Editing a nanobody against a Kaistiaceae molybdate transport regulator

The target was the molybdate transport system regulatory protein from Kaistiaceae: MRSRRSPRATAKARRRDPGTMRFSNQTEGLRFRVVLKPGFALGPGKADLMAAVAQTGSLAAAGERLEMSAKRVWTLVREMNAAFREPLIETSKGGAGGGGTARLTPLGAEVLARYRTMERDAAAAIASGVADLRGFLAPD

The starting nanobody, numbered sequentially along its chain, was: QVQLVESGGGLVQAGGSLRLSCAASGFTFKIIYMAWYRQAPGKEREWVAAIMIEGGETKYADSVKGRFTISRDNAKNTVYLQMNSLKPEDTAVYYCYVLSGDDYWGQGTQVTVSA

The two are predicted to dock like this:
Amino acid sequence: MRSRRSPRATAKARRRDPGTMRFSNQTEGLRFRVVLKPGFALGPGKADLMAAVAQTGSLAAAGERLEMSAKRVWTLVREMNAAFREPLIETSKGGAGGGGTARLTPLGAEVLARYRTMERDAAAAIASGVADLRGFLAPD
Amino acid sequence: QVQLVESGGGLVQAGGSLRLSCAASGFTFKIIYMAWYRQAPGKEREWVAAIMIEGGETKYADSVKGRFTISRDNAKNTVYLQMNSLKPEDTAVYYCYVLSGDDYWGQGTQVTVSA
Repeated sequence: MRSRRSPRATAKARRRDPGTMRFSNQTEGLRFRVVLKPGFALGPGKADLMAAVAQTGSLAAAGERLEMSAKRVWTLVREMNAAFREPLIETSKGGAGGGGTARLTPLGAEVLARYRTMERDAAAAIASGVADLRGFLAPD
Repeated sequence: QVQLVESGGGLVQAGGSLRLSCAASGFTFKIIYMAWYRQAPGKEREWVAAIMIEGGETKYADSVKGRFTISRDNAKNTVYLQMNSLKPEDTAVYYCYVLSGDDYWGQGTQVTVSA
């Protein structure tokens, strides 16, 4: 006798809050990620973190803005700074608000600039294909 | 509305000078980095010079070092490219580039260097 399957509970549709960053795998649109070498990829998370550091001047504020844990922030910083010939993000000991200050290095700004350009070019190249696929989606 | 307005291009004889300007306006976020790119007919766009807004550090492509100087006016969101000792190979459309989290490109200004 086959076991009876119960219907699963209806999954709640989670709406994206207006303040949510482009960090989630559920963010609509292209999630542009490039594996630059085995063990290191540059994607939306690292790019958004570099941008947030440049805008806020601290890892703590950048993490808060991106809704990213302090542990995750430090993991991404360590990965980026280890992967390139020079650090992408510099930190210094505590200023106002604790946790120190942070800034993008000249190499960090260059890497972010090139990532944004590649992201833009890739999105443009696939735009008609994405539109076709969206036309095949089931209605809500 | 973000706008980048380039000016200062034109026709000049080899050995001459030009000064390009790029005025940036309408940005909601801090401008991090400004640069100049150029594209000659039939060639890929190439990076020429850049300036970090914080700290003012500059970098140049090898082909323009010693001849070109990038600078900015802190009171205005304006970047300049002083181009001295111009050569025919500097002939290109010159584009302003601004990074403010996202990237922004100007429409370009033509520089033509005649022999």

All structures and outcomes here were computed, not measured, and real binding may differ.

The first trial changed K to W at position 30, in CDR1, and the target was predicted to find this nanobody a far looser partner. The lysine had rested against target Q55 and hydrogen bonded to the backbone of target A54 and Q55. The variant could not be placed reliably, so a poor fit of the bulky indole was only an inference. The starting design remained the reference, meaning the best design so far.

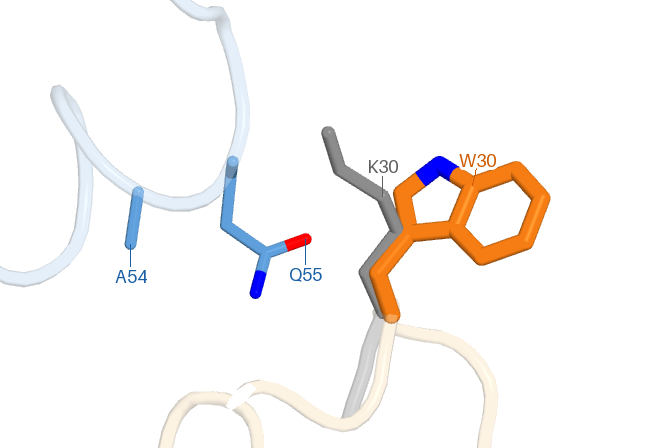
K to W at position 30 near target A54 and Q55, with the old side chain gray, the new one orange and target residues blue. Throughout, dashed lines are the polar contacts of just the one model drawn; the text goes by what most predictions agree on, which may be fewer bonds.

The second trial combined F to V at position 29, M to I at 52, G to D at 56 and D to E at 103. This variant was expected to bind less avidly than the reference and was dropped. Binder F29 had lain against target Q55 and R65, binder M52 against target P106 and A109, and binder D103 had formed a salt bridge with target R120. Binder G56 had no consistent contact. Without a dependable structure, no single edit could be blamed.

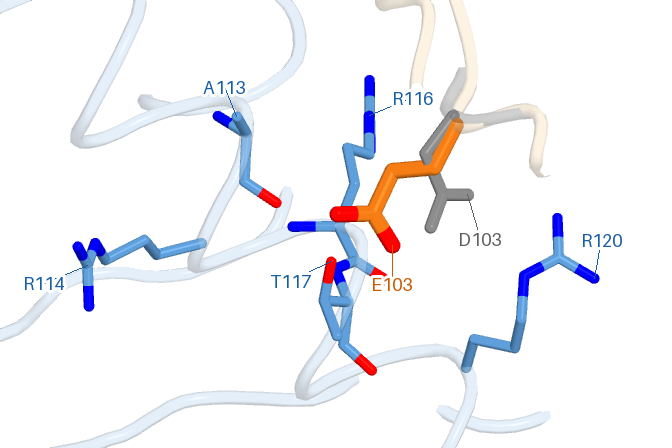
D to E at position 103, with target R116, T117 and R120.

The third trial changed F to G at position 29, and binding was expected to increase. The CDR1 ring had leaned on target Q55 and R65, whereas glycine only grazed Q55. The contacts did not explain the gain, though glycine may have let the loop settle more comfortably. This became the reference.

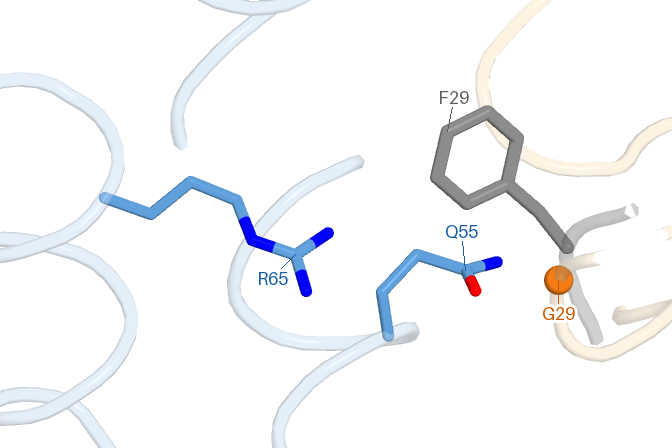
F to G at position 29, with target Q55 and R65.

The fourth trial gave the binder D to E at position 103 alone, and it was predicted to bind worse. In CDR3, aspartate had touched target R116 and held target R120 by a salt bridge and a backbone hydrogen bond. Glutamate kept the bridge and added hydrogen bonds to target T117, but the backbone bond to R120 disappeared, as did the packing of binder K30 against target Q55. The longer side chain may have displaced the backbone. The edit was discarded.

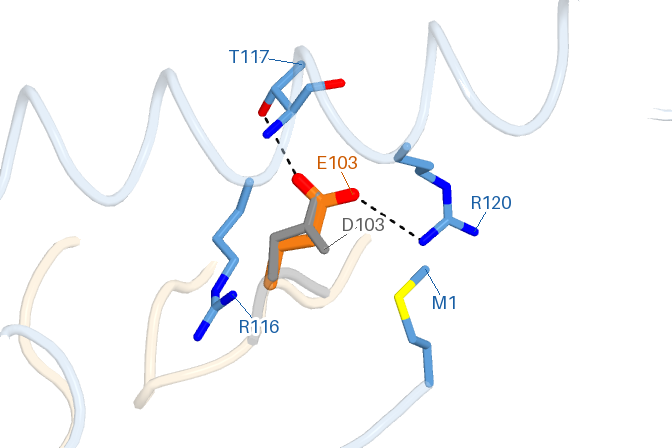
D to E at position 103, beside target R116, T117 and R120.

The fifth trial changed G to L at position 101, in CDR3, leaving the modelled interface about as stable as before. Glycine's backbone hydrogen bond to target R116 gave way to leucine packing against target Q55, while binder W105 lost contact with target R120. These changes may have cancelled out, and the reference stood.

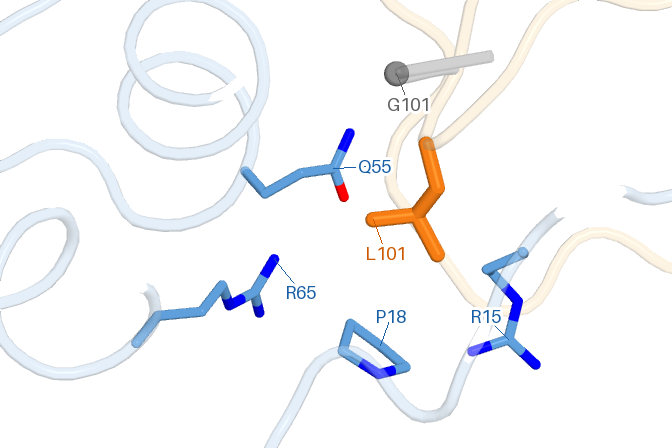
G to L at position 101, with target Q55 and R65.

For the sixth trial, E to Y at position 54 in CDR2, the binding prediction was essentially no change. Glutamate had only brushed target R103, and tyrosine lay against it. Aromatic rings often pair well with arginine, but this contact brought no evident benefit, and the edit was not kept.

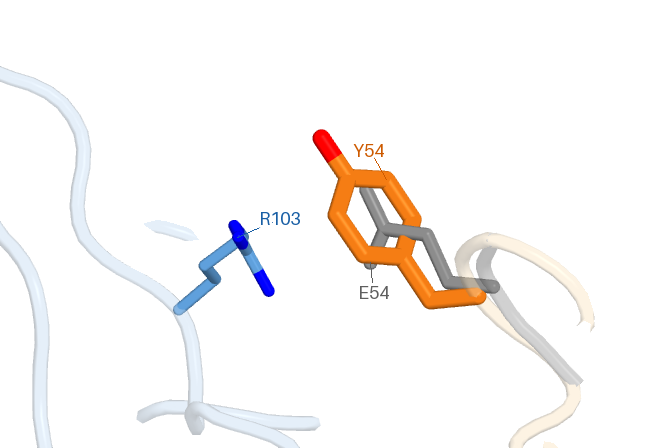
E to Y at position 54, with target R103.

With I to T at position 32, the seventh trial, the target was predicted to find the binder a roughly unchanged partner. The CDR1 isoleucine had sat against target A54, while the smaller, polar threonine only skimmed target A54 and A109. The nanobody shifted, gaining contacts that included a salt bridge from its E54 to target R103, and losing others, including the hydrogen bond from its Y33 to target E110. The trade appeared even, and the reference stayed.

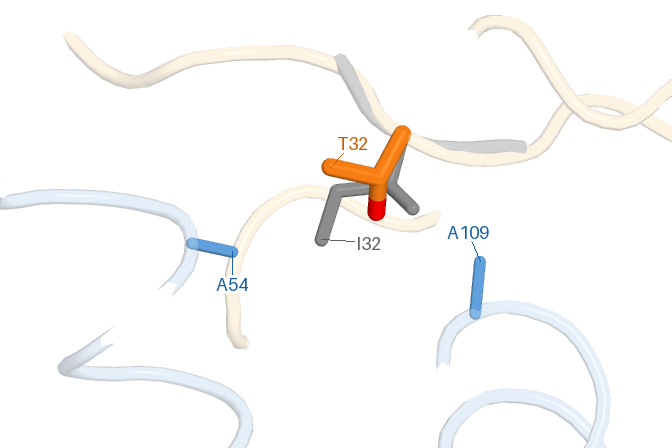
I to T at position 32, with target A54 and A109.

The eighth trial, D to S at position 103, gave a binder expected to bind less avidly than the reference. Serine lost both the salt bridge and the backbone hydrogen bond to target R120 and hardly reached target R116. Binder K30 again lost its packing against target Q55. Serine was probably too small to replace what aspartate had supplied, and it was dropped.

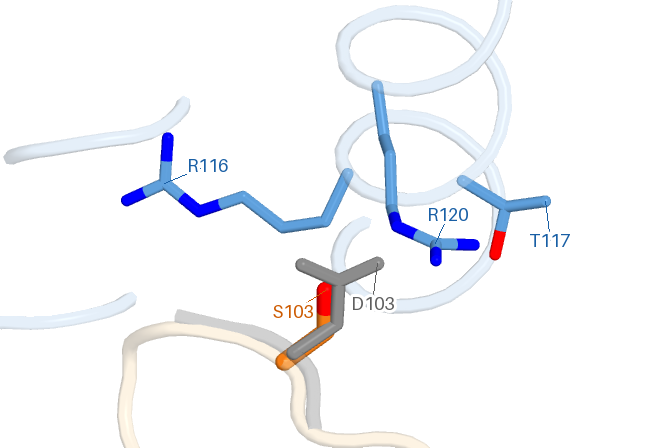
D to S at position 103, with target R116, T117 and R120.

The ninth trial combined K to L at position 30, M to I at 52, E to D at 54 and D to L at 103, and binding was expected to increase. Binder L30 kept lysine's contacts with target Q55, and binder I52 kept methionine's with target P106 and A109. Binder D54 formed a salt bridge with target R103, which glutamate had scarcely reached. Binder L103 gave up its salt bridge but lay along target R116, T117 and R120, preserving the backbone bond to R120. Arginine has a hydrocarbon stem beneath its charged tip, which may explain how leucine fitted there. Elsewhere, binder Y97 gained a hydrogen bond to target T117, and binder W105 left target R120. No edit could take sole credit, and all four entered the reference.

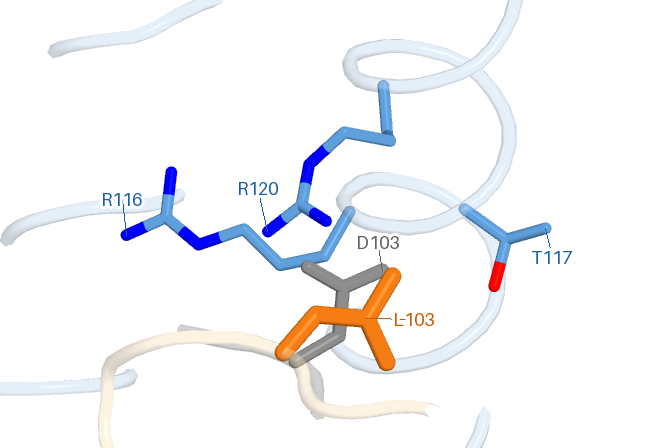
D to L at position 103, with target R116, T117 and R120.

Given L to P at position 103 in the tenth trial, the binder was predicted to bind far worse. Leucine had covered target R116, T117 and R120, and no trustworthy arrangement emerged with proline. Proline restricts the backbone and lacks an amide hydrogen, so it may have prevented the backbone bond to R120. Leucine stayed.

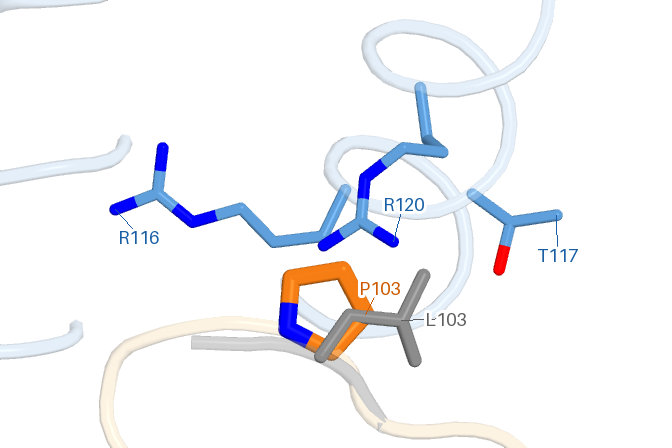
L to P at position 103, with target R116, T117 and R120.

The eleventh trial repeated G to L at position 101, and the modelled interface was plausibly more stable. Leucine again exchanged the backbone bond to target R116 for packing against target Q55. This time binder D102 gained a salt bridge with target R120, although binder Y33 lost contact with target A109. An edit that had been neutral now helped, perhaps because L103 had left R120 free for another acidic partner. It joined the reference.

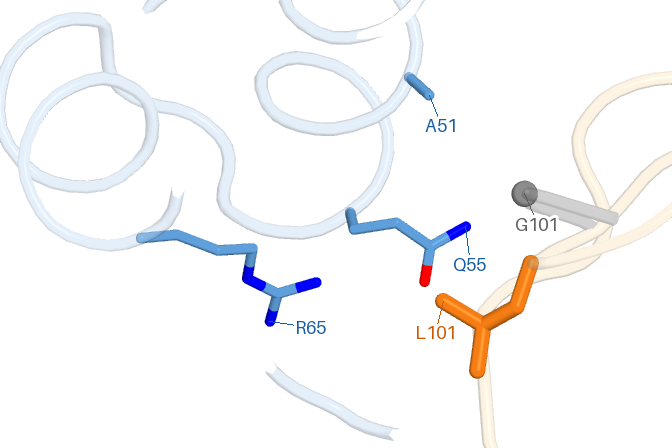
G to L at position 101, with target A51, Q55 and R65.

For the twelfth trial, L to I at position 103, the binding prediction was a gain. In the current reference, leucine touched target R116 and R120 but no longer T117. Isoleucine reached all three and kept the backbone bond, possibly because it branches closer to the main chain. Binder Y33 regained target A109, while binder L99 lost target R116. The edit was carried forward.

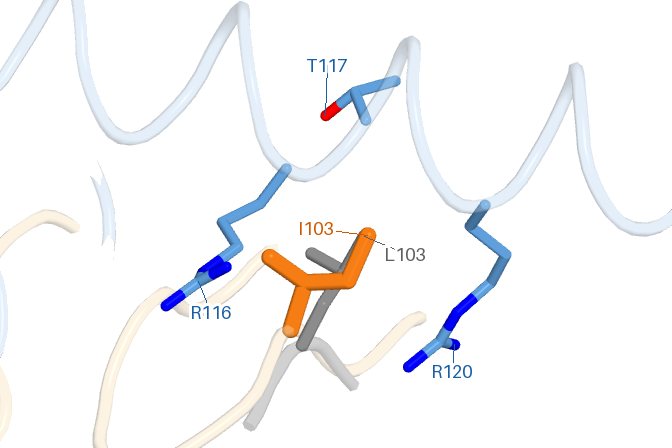
L to I at position 103, with target R116, T117 and R120.

The thirteenth trial made Y to F at position 33, I to F at 52, L to V at 99 and D to G at 102, yielding a far looser predicted partner for the target. Binder Y33, I52 and L99 had together covered target P106, A109, E110, L112 and A113, and binder D102 had paired with target R120. Reshaping that patch while removing a charge may have been too disruptive, but the complex was too uncertain to say. None of the edits was kept.

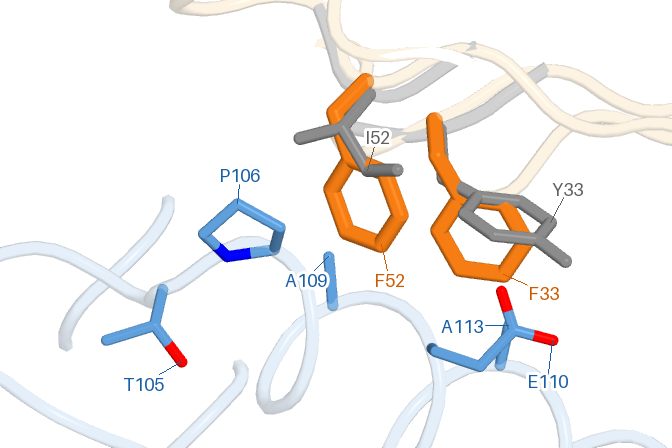
Y to F at position 33 and I to F at 52, with target P106, A109, E110 and A113.

The fourteenth trial made G to L at position 29, L to I at 30, S to D at 100 and L to P at 101, and the variant was expected to bind far less avidly. All four original residues had bordered target Q55, with binder L30 and L101 pressed against it. No reliable placement showed which edit did the harm, though both loops may have lost useful backbone freedom. The reference held.

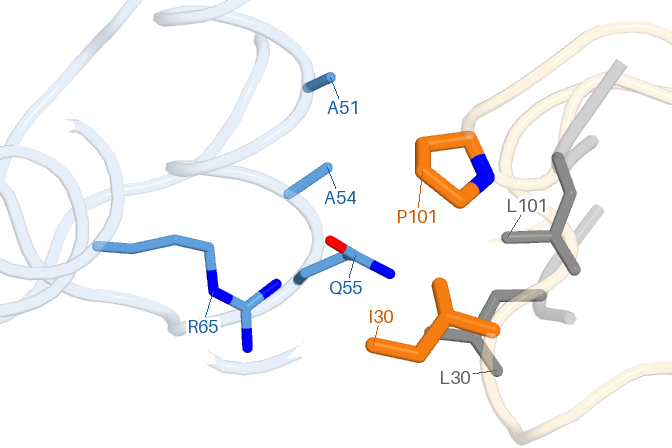
L to P at position 101 and L to I at 30, with target A51, A54, Q55 and R65.

The fifteenth trial changed Y to R at position 33, in CDR1, and binding was expected to decrease sharply. Tyrosine had spanned target A109, E110 and A113. Arginine might have paired with E110, but no convincing complex resulted, suggesting that a broad ring suited this alanine-lined surface better than a flexible, charged chain. The edit was rejected.

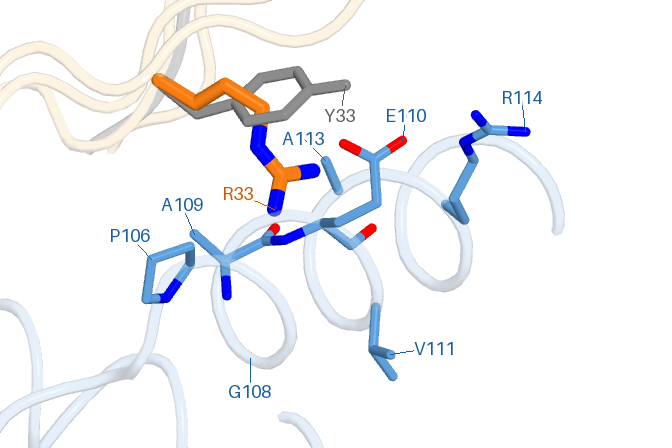
Y to R at position 33, with target A109, E110 and A113.

The best design came from the twelfth trial and was predicted to bind far better than the start. It carried F to G at position 29, K to L at 30, M to I at 52, E to D at 54, G to L at 101 and D to I at 103, giving this sequence: QVQLVESGGGLVQAGGSLRLSCAASGFTGLIIYMAWYRQAPGKEREWVAAIIIDGGETKYADSVKGRFTISRDNAKNTVYLQMNSLKPEDTAVYYCYVLSLDIYWGQGTQVTVSA

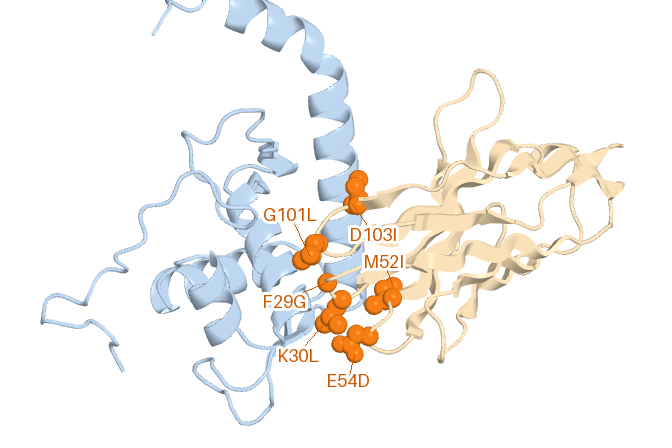
The final complex, with the target pale blue, the binder pale orange and side chains that differ from the start as orange spheres.

Overall, the predictions favored a binder that covered the target's helical face from P106 to R120 with aromatic and aliphatic side chains, here Y33, I52, Y97, L99 and I103. Binder position 103 did best as isoleucine with its backbone bond to target R120 intact, and needed no negative charge despite the neighboring arginines. Around target A54 and Q55, the favored design had glycine at binder position 29 and aliphatic residues at 30, 32 and 101, although threonine was tolerated at 32 and leucine at 101 helped only after other edits. Salt bridges from binder D54, D102 and framework R45 to target R103, R120 and D121, respectively, rounded out the modelled interface. The predictions argued against tryptophan at binder position 30, arginine at 33, and glutamate, serine or especially proline at 103.